# Side-chain swaps in a minibinder against a Scopulibacillus SLAP domain

The target is a SLAP domain-containing protein from Scopulibacillus, possibly a single domain of it.

Target sequence: MQQLLFHEKWEKALSKEDRILIEEIFHQSRGKEDLALQNIRVARNYQQDILASVLIENRTGKRVSLPFTLLYYEKSCKVAEYYFADYDLDVPPYTSMPWTFIFPADHVLNEPNLSEWHLELKKT

Starting binder sequence: MTEEEKKIYEEIKEKAKGYSEDIFEEIKNEADLEELKEILRDLNSEDIAPFMVFALFLIRKLR

This is the structural model for those sequences.
């Protein structure tokens, strides 16, 4: 059925506690959408990029890969937008995979609060 | 590694206690001085979790 997969390089970046958190998010997920982006954590780095970590949930029989554009919202406010093309991201069929998306500071359109956030895939 | 790089590298390991040697070895082998400084600076932020800093490093370095 749905499986949890860690990208080989992403797995190196995790502590045991991080892995437990992600496994809990995966097991508690009740989504039915073909593609979902479940929140894990958001932060800003020193350079003021927005780092948004999500569990990508592919519930289809097709692989999900780049390129695509993501919108970062806080409530109803679009705070950032970025076209992602350069990651080595490939989500197999019926697979959930954690990933960190980086919205560069010069693509931040409004000052973020880092609360009540979500990512949306932009329709092409 | 230079003495400056080693000092910063050891601070990174202290700040991110609980993470695996695999990520620290990757940083030791692949990061230059400026990258080490950036990693430490981000780890000193209260809001950012170490896995996010390390993901950023890996994404940028190993594309």
């Amino acid at each position: 059925m749905q499986q949890l997969l860690f990208h080989e390089k992403w797995e190196k970046a995790l502590s045991k506690e991080d892995r437990i958190l992600i496994e809990e998010i995966f097991h508690q997920s009740r989504g039915k959408e073909d593609l979902a982006l479940q929140n894990i954590r958001v932060a800003r780095n020193y350079q003021q990029d927005i780092l948004a970590s999500v569990l990508i949930e592919n519930r289809t029989g097709k692989r999900v890969s780049l390129p695509f554009t993501l919108l970062y919202y806080e409530k109803s406010c679009k705070v950032a937008e970025y076209y992602f093309a350069d990651y080595d991201l490939d989500v197999p069929p019926y697979t959930s995979m954690p990933w960190t998306f980086i919205f560069p500071a010069d693509h931040v359109l409004n000052e973020p609060n880092l609360s009540e956030w979500h990512l949306e895939l932009k329709k092409t | 590694m230079t003495e400056e790089e080693k000092k910063i590298y050891e601070e990174i390991k202290e700040k991110a206690k609980g993470y695996s040697e695999d990520i620290f070895e990757e940083i030791k082998n692949e990061a230059d001085l400026e990258e080490l400084k950036e990693i430490l600076r981000d780890l000193n932020s209260e809001d950012i979790a170490p896995f996010m800093v390390f993901a950023l490093f890996l994404i940028r370095k190993l594309r």

All structures here are computed, and every statement about binding rests on a prediction for the interface, not on a measurement.

## The loops and the flanking helices

Computed for Y19M: much weaker binding to the target. Binder Y19 sits in a loop, lying against target A13, L14, S15 and D18 and hydrogen bonding to D18. Methionine keeps the contacts with A13 through S15 but has no hydroxyl to offer the carboxylate. Binder F51 also loses touch with target R41. The site appears to need a polar tip as well as nonpolar bulk.

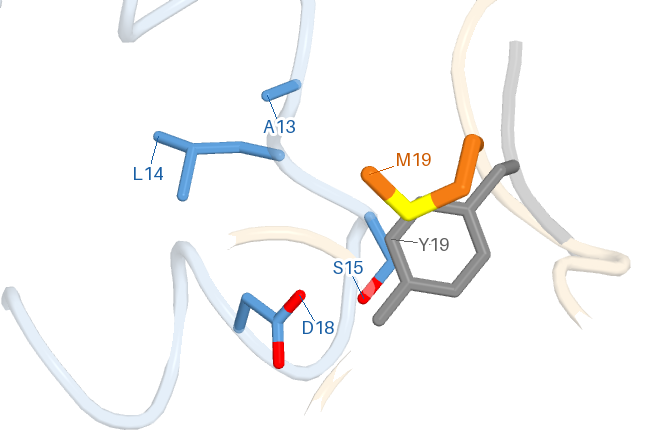
Y19M beside target A13, L14, S15 and D18, with the old side chain gray, the new one orange and target residues blue, as in all close-ups. The close-ups each come from a single predicted structure, whose polar contacts are dashed; the text goes by what most predictions agree on, which may be fewer bonds.

Introduce D42I and the result is a steep decline in predicted binding. From helix 3, binder D42 rests against target N45 and hydrogen bonds to the backbone of target Y46. An isoleucine side chain cannot make that bond, which may explain why the variant cannot be placed reliably on the target.

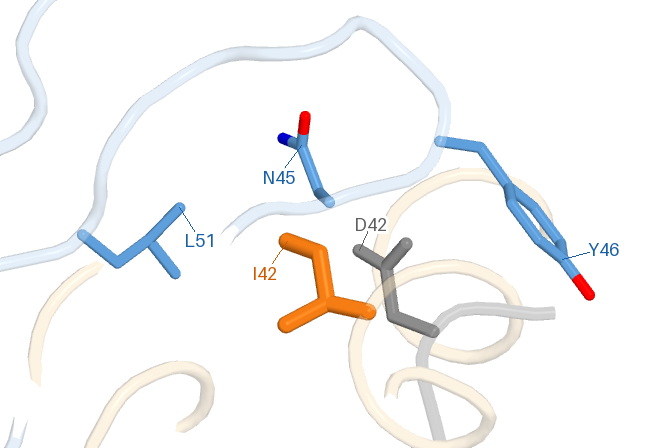
D42I with target N45, Y46 and L51.

L62A is a predicted gain for binding. Binder L62, at the end of helix 4, leans on target K9, whereas alanine only grazes it. The contacts do not explain the gain, though they suggest that a large nonpolar group is unnecessary beside this lysine. The variant becomes the current lead, and A62 is carried forward.

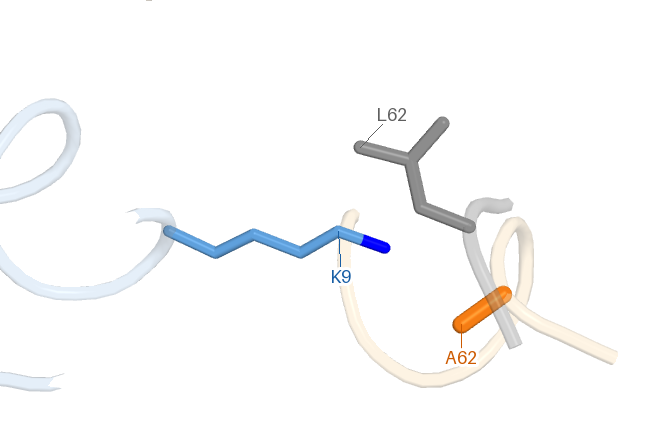
L62A with target K9.

For I48R, the computed result is far weaker binding than in the current lead. Binder I48, in the loop before helix 4, nestles against target A43, N45 and L51. With arginine there, the arrangement of the complex becomes uncertain. A long, charged side chain probably fits poorly on this largely nonpolar patch, with target R41 and R44 nearby.

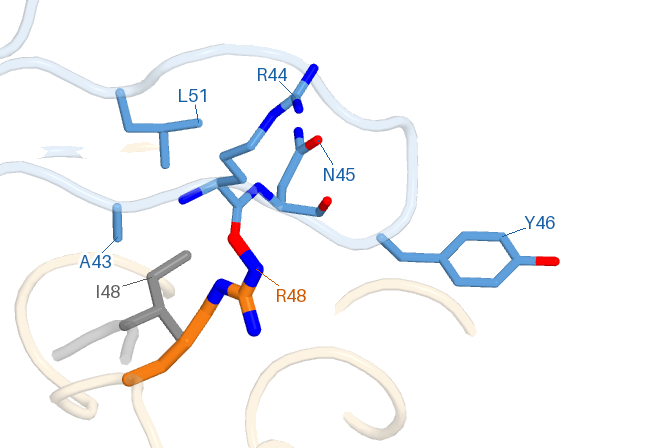
I48R with target A43, R44, N45, Y46 and L51.

With E38P comes a sharp drop in predicted binding. Binder E38 hydrogen bonds to target Q47 from helix 3, and the proline variant yields no dependable model of the complex. Proline removes that bond and also tends to disrupt helices, so this swap cannot separate a lost contact from a distorted backbone.

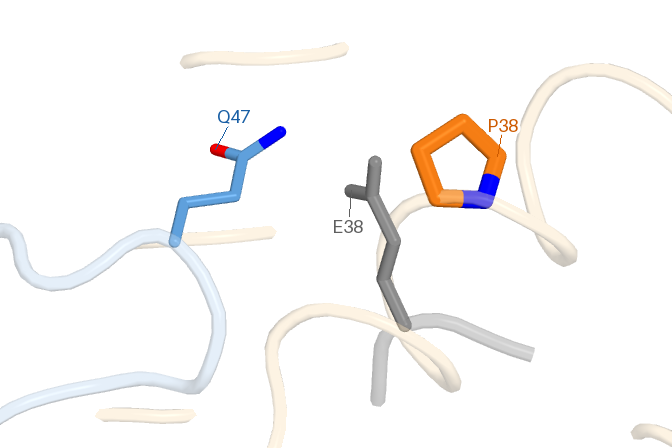
E38P with target Q47.

## Helix 4 and its surroundings

M52D is expected to be a gain for binding. Binder M52 lies across target R41, V42, A43 and L51. Aspartate keeps contact with R41 and A43 and forms a salt bridge to that arginine, a plausible source of the improvement.

Neighboring contacts shift too. Binder F51 reaches target A13 and binder L56 reaches target N45 and L51, while binder S20 and I23 let go of target K12. Binder Y19 lies less closely against target D18 but keeps its hydrogen bond. The current lead now carries both L62A and M52D.

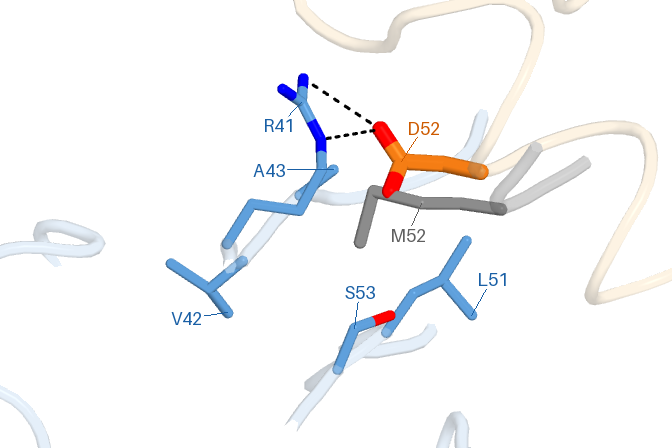
M52D with target R41, V42, A43, L51 and S53.

Computed for L56D: essentially unaltered binding. Binder L56 contacts target N45, L51 and I102 from helix 4. Aspartate stays against L51, gives up I102 and hydrogen bonds to N45, while binder R63 parts from target D86. The new polar bond may offset the lost packing. The current lead keeps leucine.

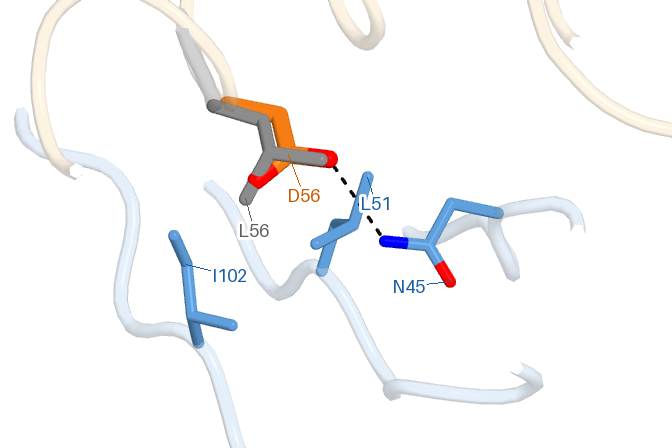
L56D with target N45, L51 and I102.

Introduce F51T and predicted binding declines. The ring of binder F51 spans target W10, A13, L14 and D18 on one side and the strand residues R41 and S53 on the other. Threonine retains A13, L14 and D18, adding hydrogen bonds to the A13 backbone and to D18, but loses the rest. Binder Y19 also loses its own bond to D18. The new bonds apparently cannot replace the reach of the ring, and the swap is not kept.

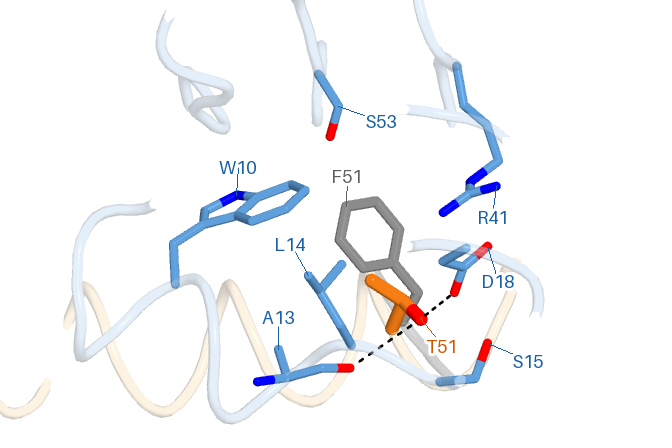
F51T with target W10, A13, L14, S15, D18, R41 and S53.

E21D is neutral for predicted binding. Neither glutamate nor aspartate at this position in binder helix 2 makes a lasting contact with the target. Shortening the side chain while keeping its charge seems to matter little, and the current lead is unchanged.

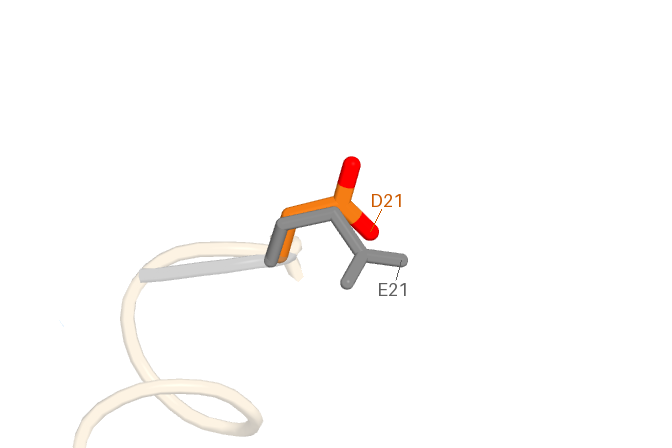
E21D, with no target residue near enough to be drawn.

For A55I, the computed result is much weaker binding. Binder A55, in helix 4, only brushes target W10, A13 and T100, and isoleucine presses against all of them. Some new contacts appear elsewhere, but binder F51 loses target S53 and binder L58 loses target K12 and A13. The larger, branched side chain probably props the helix away from its seat, so closer contact at one position costs its neighbors theirs.

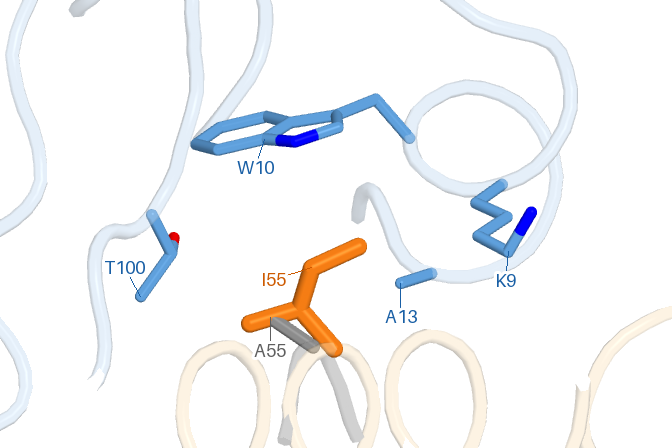
A55I with target K9, W10, A13 and T100.

With I59E comes a large decline in predicted binding. Binder I59 occupies a mostly hydrophobic pocket formed by target W10, Y87, W99, T100 and I102. Glutamate keeps only Y87 and W99, and binder F51 slips off target R41 and S53. Hydrogen bonds gained elsewhere do not compensate. The likely cost is placing a carboxylate among aromatic and aliphatic groups with no charged partner.

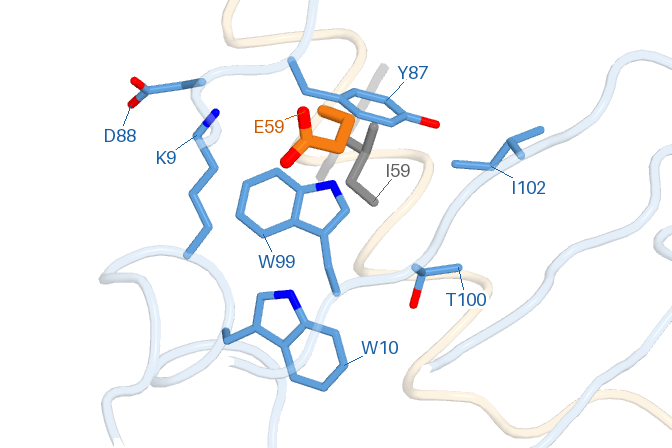
I59E with target K9, W10, Y87, D88, W99, T100 and I102.

## The periphery and the core of the interface

D22V is a major loss for predicted binding. Binder D22, in helix 2, touches target K12, and valine does too. Farther away, binder F51 loses target S53 and binder R63 loses target D86 and Y87, while binder I48 gains target R44. The local contacts do not explain so large an effect, although removing a negative charge beside a lysine may contribute.

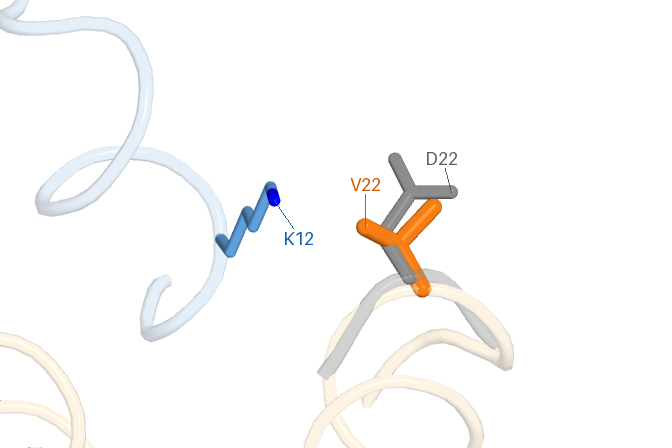
D22V with target K12.

Computed for R63Y: about the same binding as the current lead. The binder's C-terminal residue rests on target D86 and Y87 as either arginine or tyrosine. Small changes elsewhere run both ways, with binder R60 gaining target I102 and binder I59 losing target W10. A positive charge seems dispensable here, but the swap brings no advantage and R63 stays.

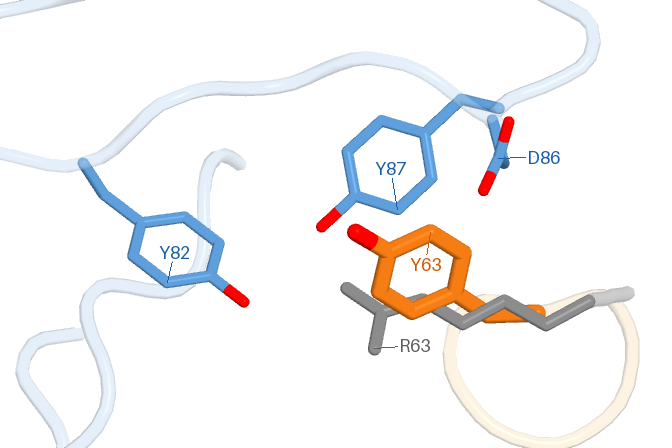
R63Y with target Y82, D86 and Y87.

Introduce F54E and predicted binding falls steeply. Binder F54 covers target A13 from helix 4. Glutamate instead contacts target L14 and hydrogen bonds to the backbone of S15, which brings its charge close to that of target D18. Binder Y19 meanwhile loses its contacts with target A13, L14 and S15. Repulsion between the acids and displacement of the tyrosine probably outweigh the new bond.

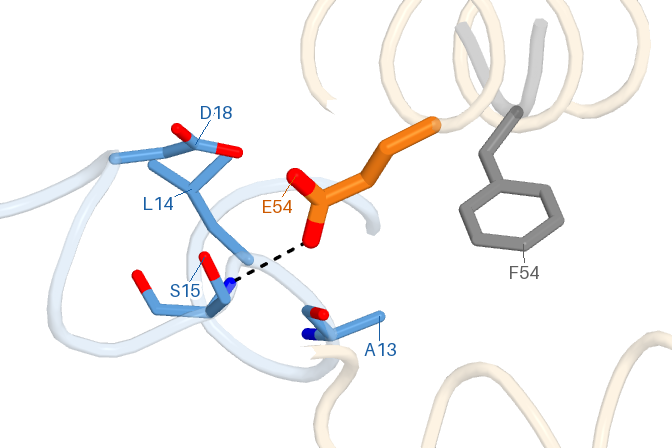
F54E with target A13, L14, S15 and D18.

F51V is expected to be a heavy loss for binding. Like threonine, valine at binder position 51 keeps target A13, L14 and D18 but falls short of W10, R41 and S53. Binder D52 also packs less closely against target R41. Valine fares worse than the similarly sized threonine, perhaps because it forms no compensating hydrogen bonds. Together, the variants suggest that this site needs the size of the ring and that nonpolar character alone is insufficient.

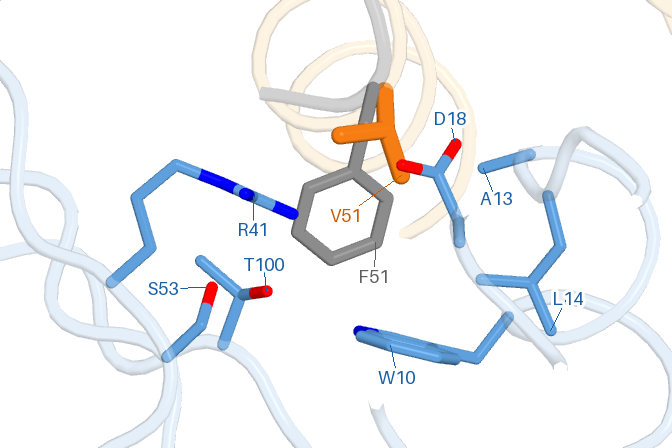
F51V with target W10, A13, L14, D18, R41, S53 and T100.

For I59V, computed binding is essentially unaltered. Valine holds on to target Y87, W99 and I102 while giving up W10 and T100. Binder I23 regains target K12, and binder A62 forms a hydrogen bond with target D88 through their backbones. Set beside I59E, this suggests that the pocket tolerates a slightly smaller hydrophobic residue far better than an acid. The current lead retains I59.

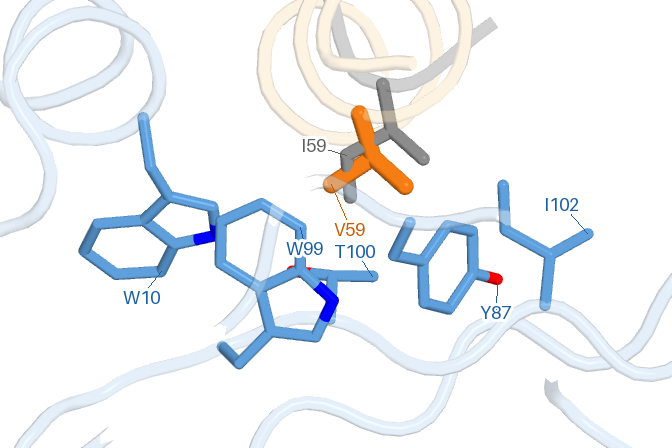
I59V with target W10, Y87, W99, T100 and I102.

With G18L there is no real shift in predicted binding. Binder position 18, in the loop just before Y19, makes only glancing contact with target S15 as either glycine or leucine. The added side chain apparently finds nothing to grip, and it is not carried forward.

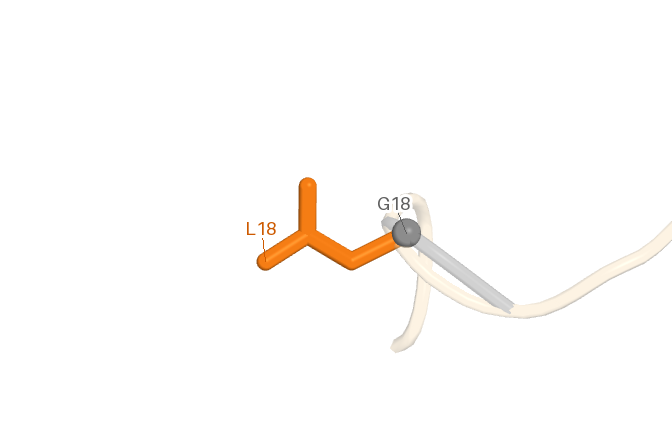
G18L, shown without target residues because none lies close enough.

L58W is a large predicted loss for binding. In the current lead, binder L58 fits against target W10, K12 and A13 from helix 4. Tryptophan abandons these for target K9, while binder F51 loses target A13 and binder R63 loses target Y87. The indole is probably too bulky for the space that leucine fills.

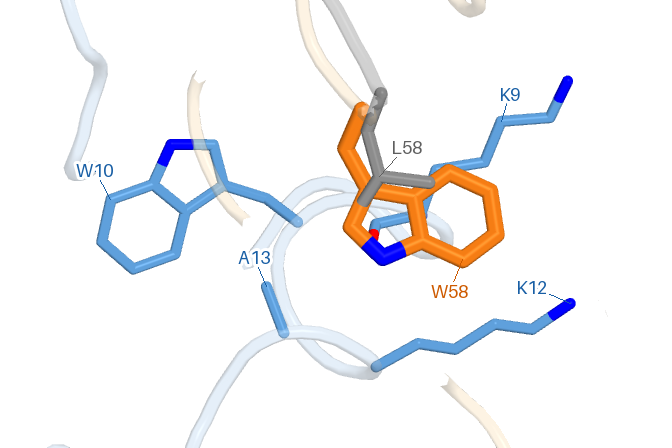
L58W with target K9, W10, K12 and A13.

Computed for L58D: far weaker binding. Aspartate replaces the same binder leucine against target W10, K12 and A13, and the model no longer settles on a trustworthy complex. Even with a lysine nearby, a short acid seems a poor substitute for the nonpolar contact. The results at position 58 point to a need for both hydrophobicity and moderate size.

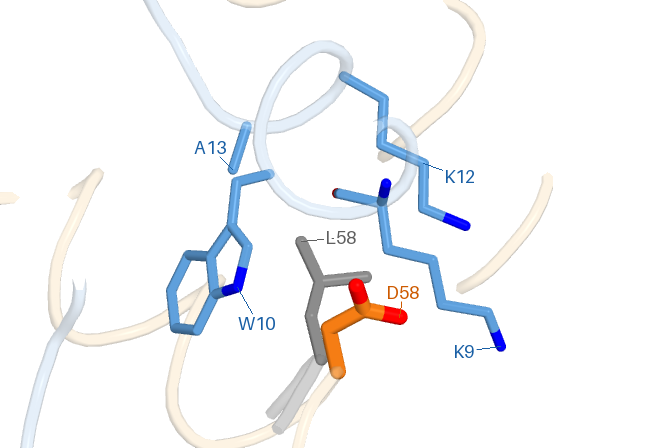
L58D with target K9, W10, K12 and A13.

## What the target favors

The best design overall combines L62A and M52D. It is predicted to bind much better than the starting binder, and its interface is modelled with confidence.

Final binder sequence: MTEEEKKIYEEIKEKAKGYSEDIFEEIKNEADLEELKEILRDLNSEDIAPFDVFALFLIRKAR

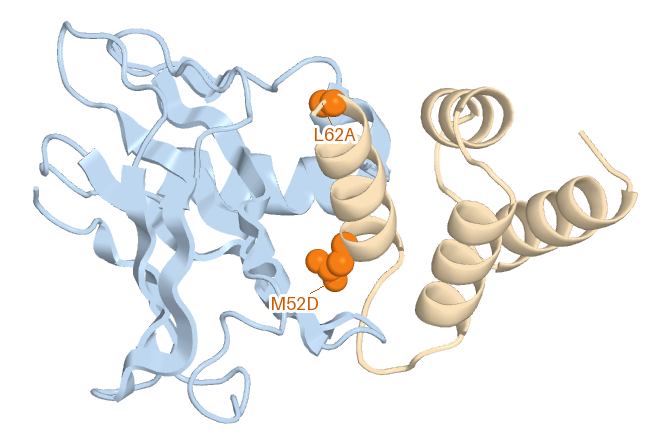
The whole final complex, with the target pale blue, the binder pale orange and the side chains that differ from the start as orange spheres.

The predictions favor a closely fitted, mostly nonpolar face on binder helix 4. It needs a large ring at 51 spanning target W10, L14 and R41, a small residue at 55, and leucine at 58 against target W10 and A13. Isoleucine or valine suits position 59, beside target Y87, W99 and I102. Binder F54 over target A13 and binder I48 against target A43 and N45 extend this surface.

Around it, the predictions favor specific polar partners on the binder: D52 for target R41, Y19 for target D18, D42 for the backbone of target Y46, and D22 near target K12. E38 for target Q47 is also worth keeping, though it was tested only against proline. Binder E26 forms salt bridges with target K9 and K12, and binder R60 with target D49, but neither was varied. Alanine is preferred to leucine at 62, and positions 18, 21, 56 and 63 tolerate the swaps tried.

The changes to avoid, on these predictions, are arginine at 48, an acid at 54, 58 or 59, extra bulk at 55 or 58, a small side chain at 51, proline at 38, and nonpolar replacements at 19, 22 or 42. An added charge is favored where it meets an opposite one, as binder D52 does at target R41, and disfavored where it displaces core packing or approaches a like charge.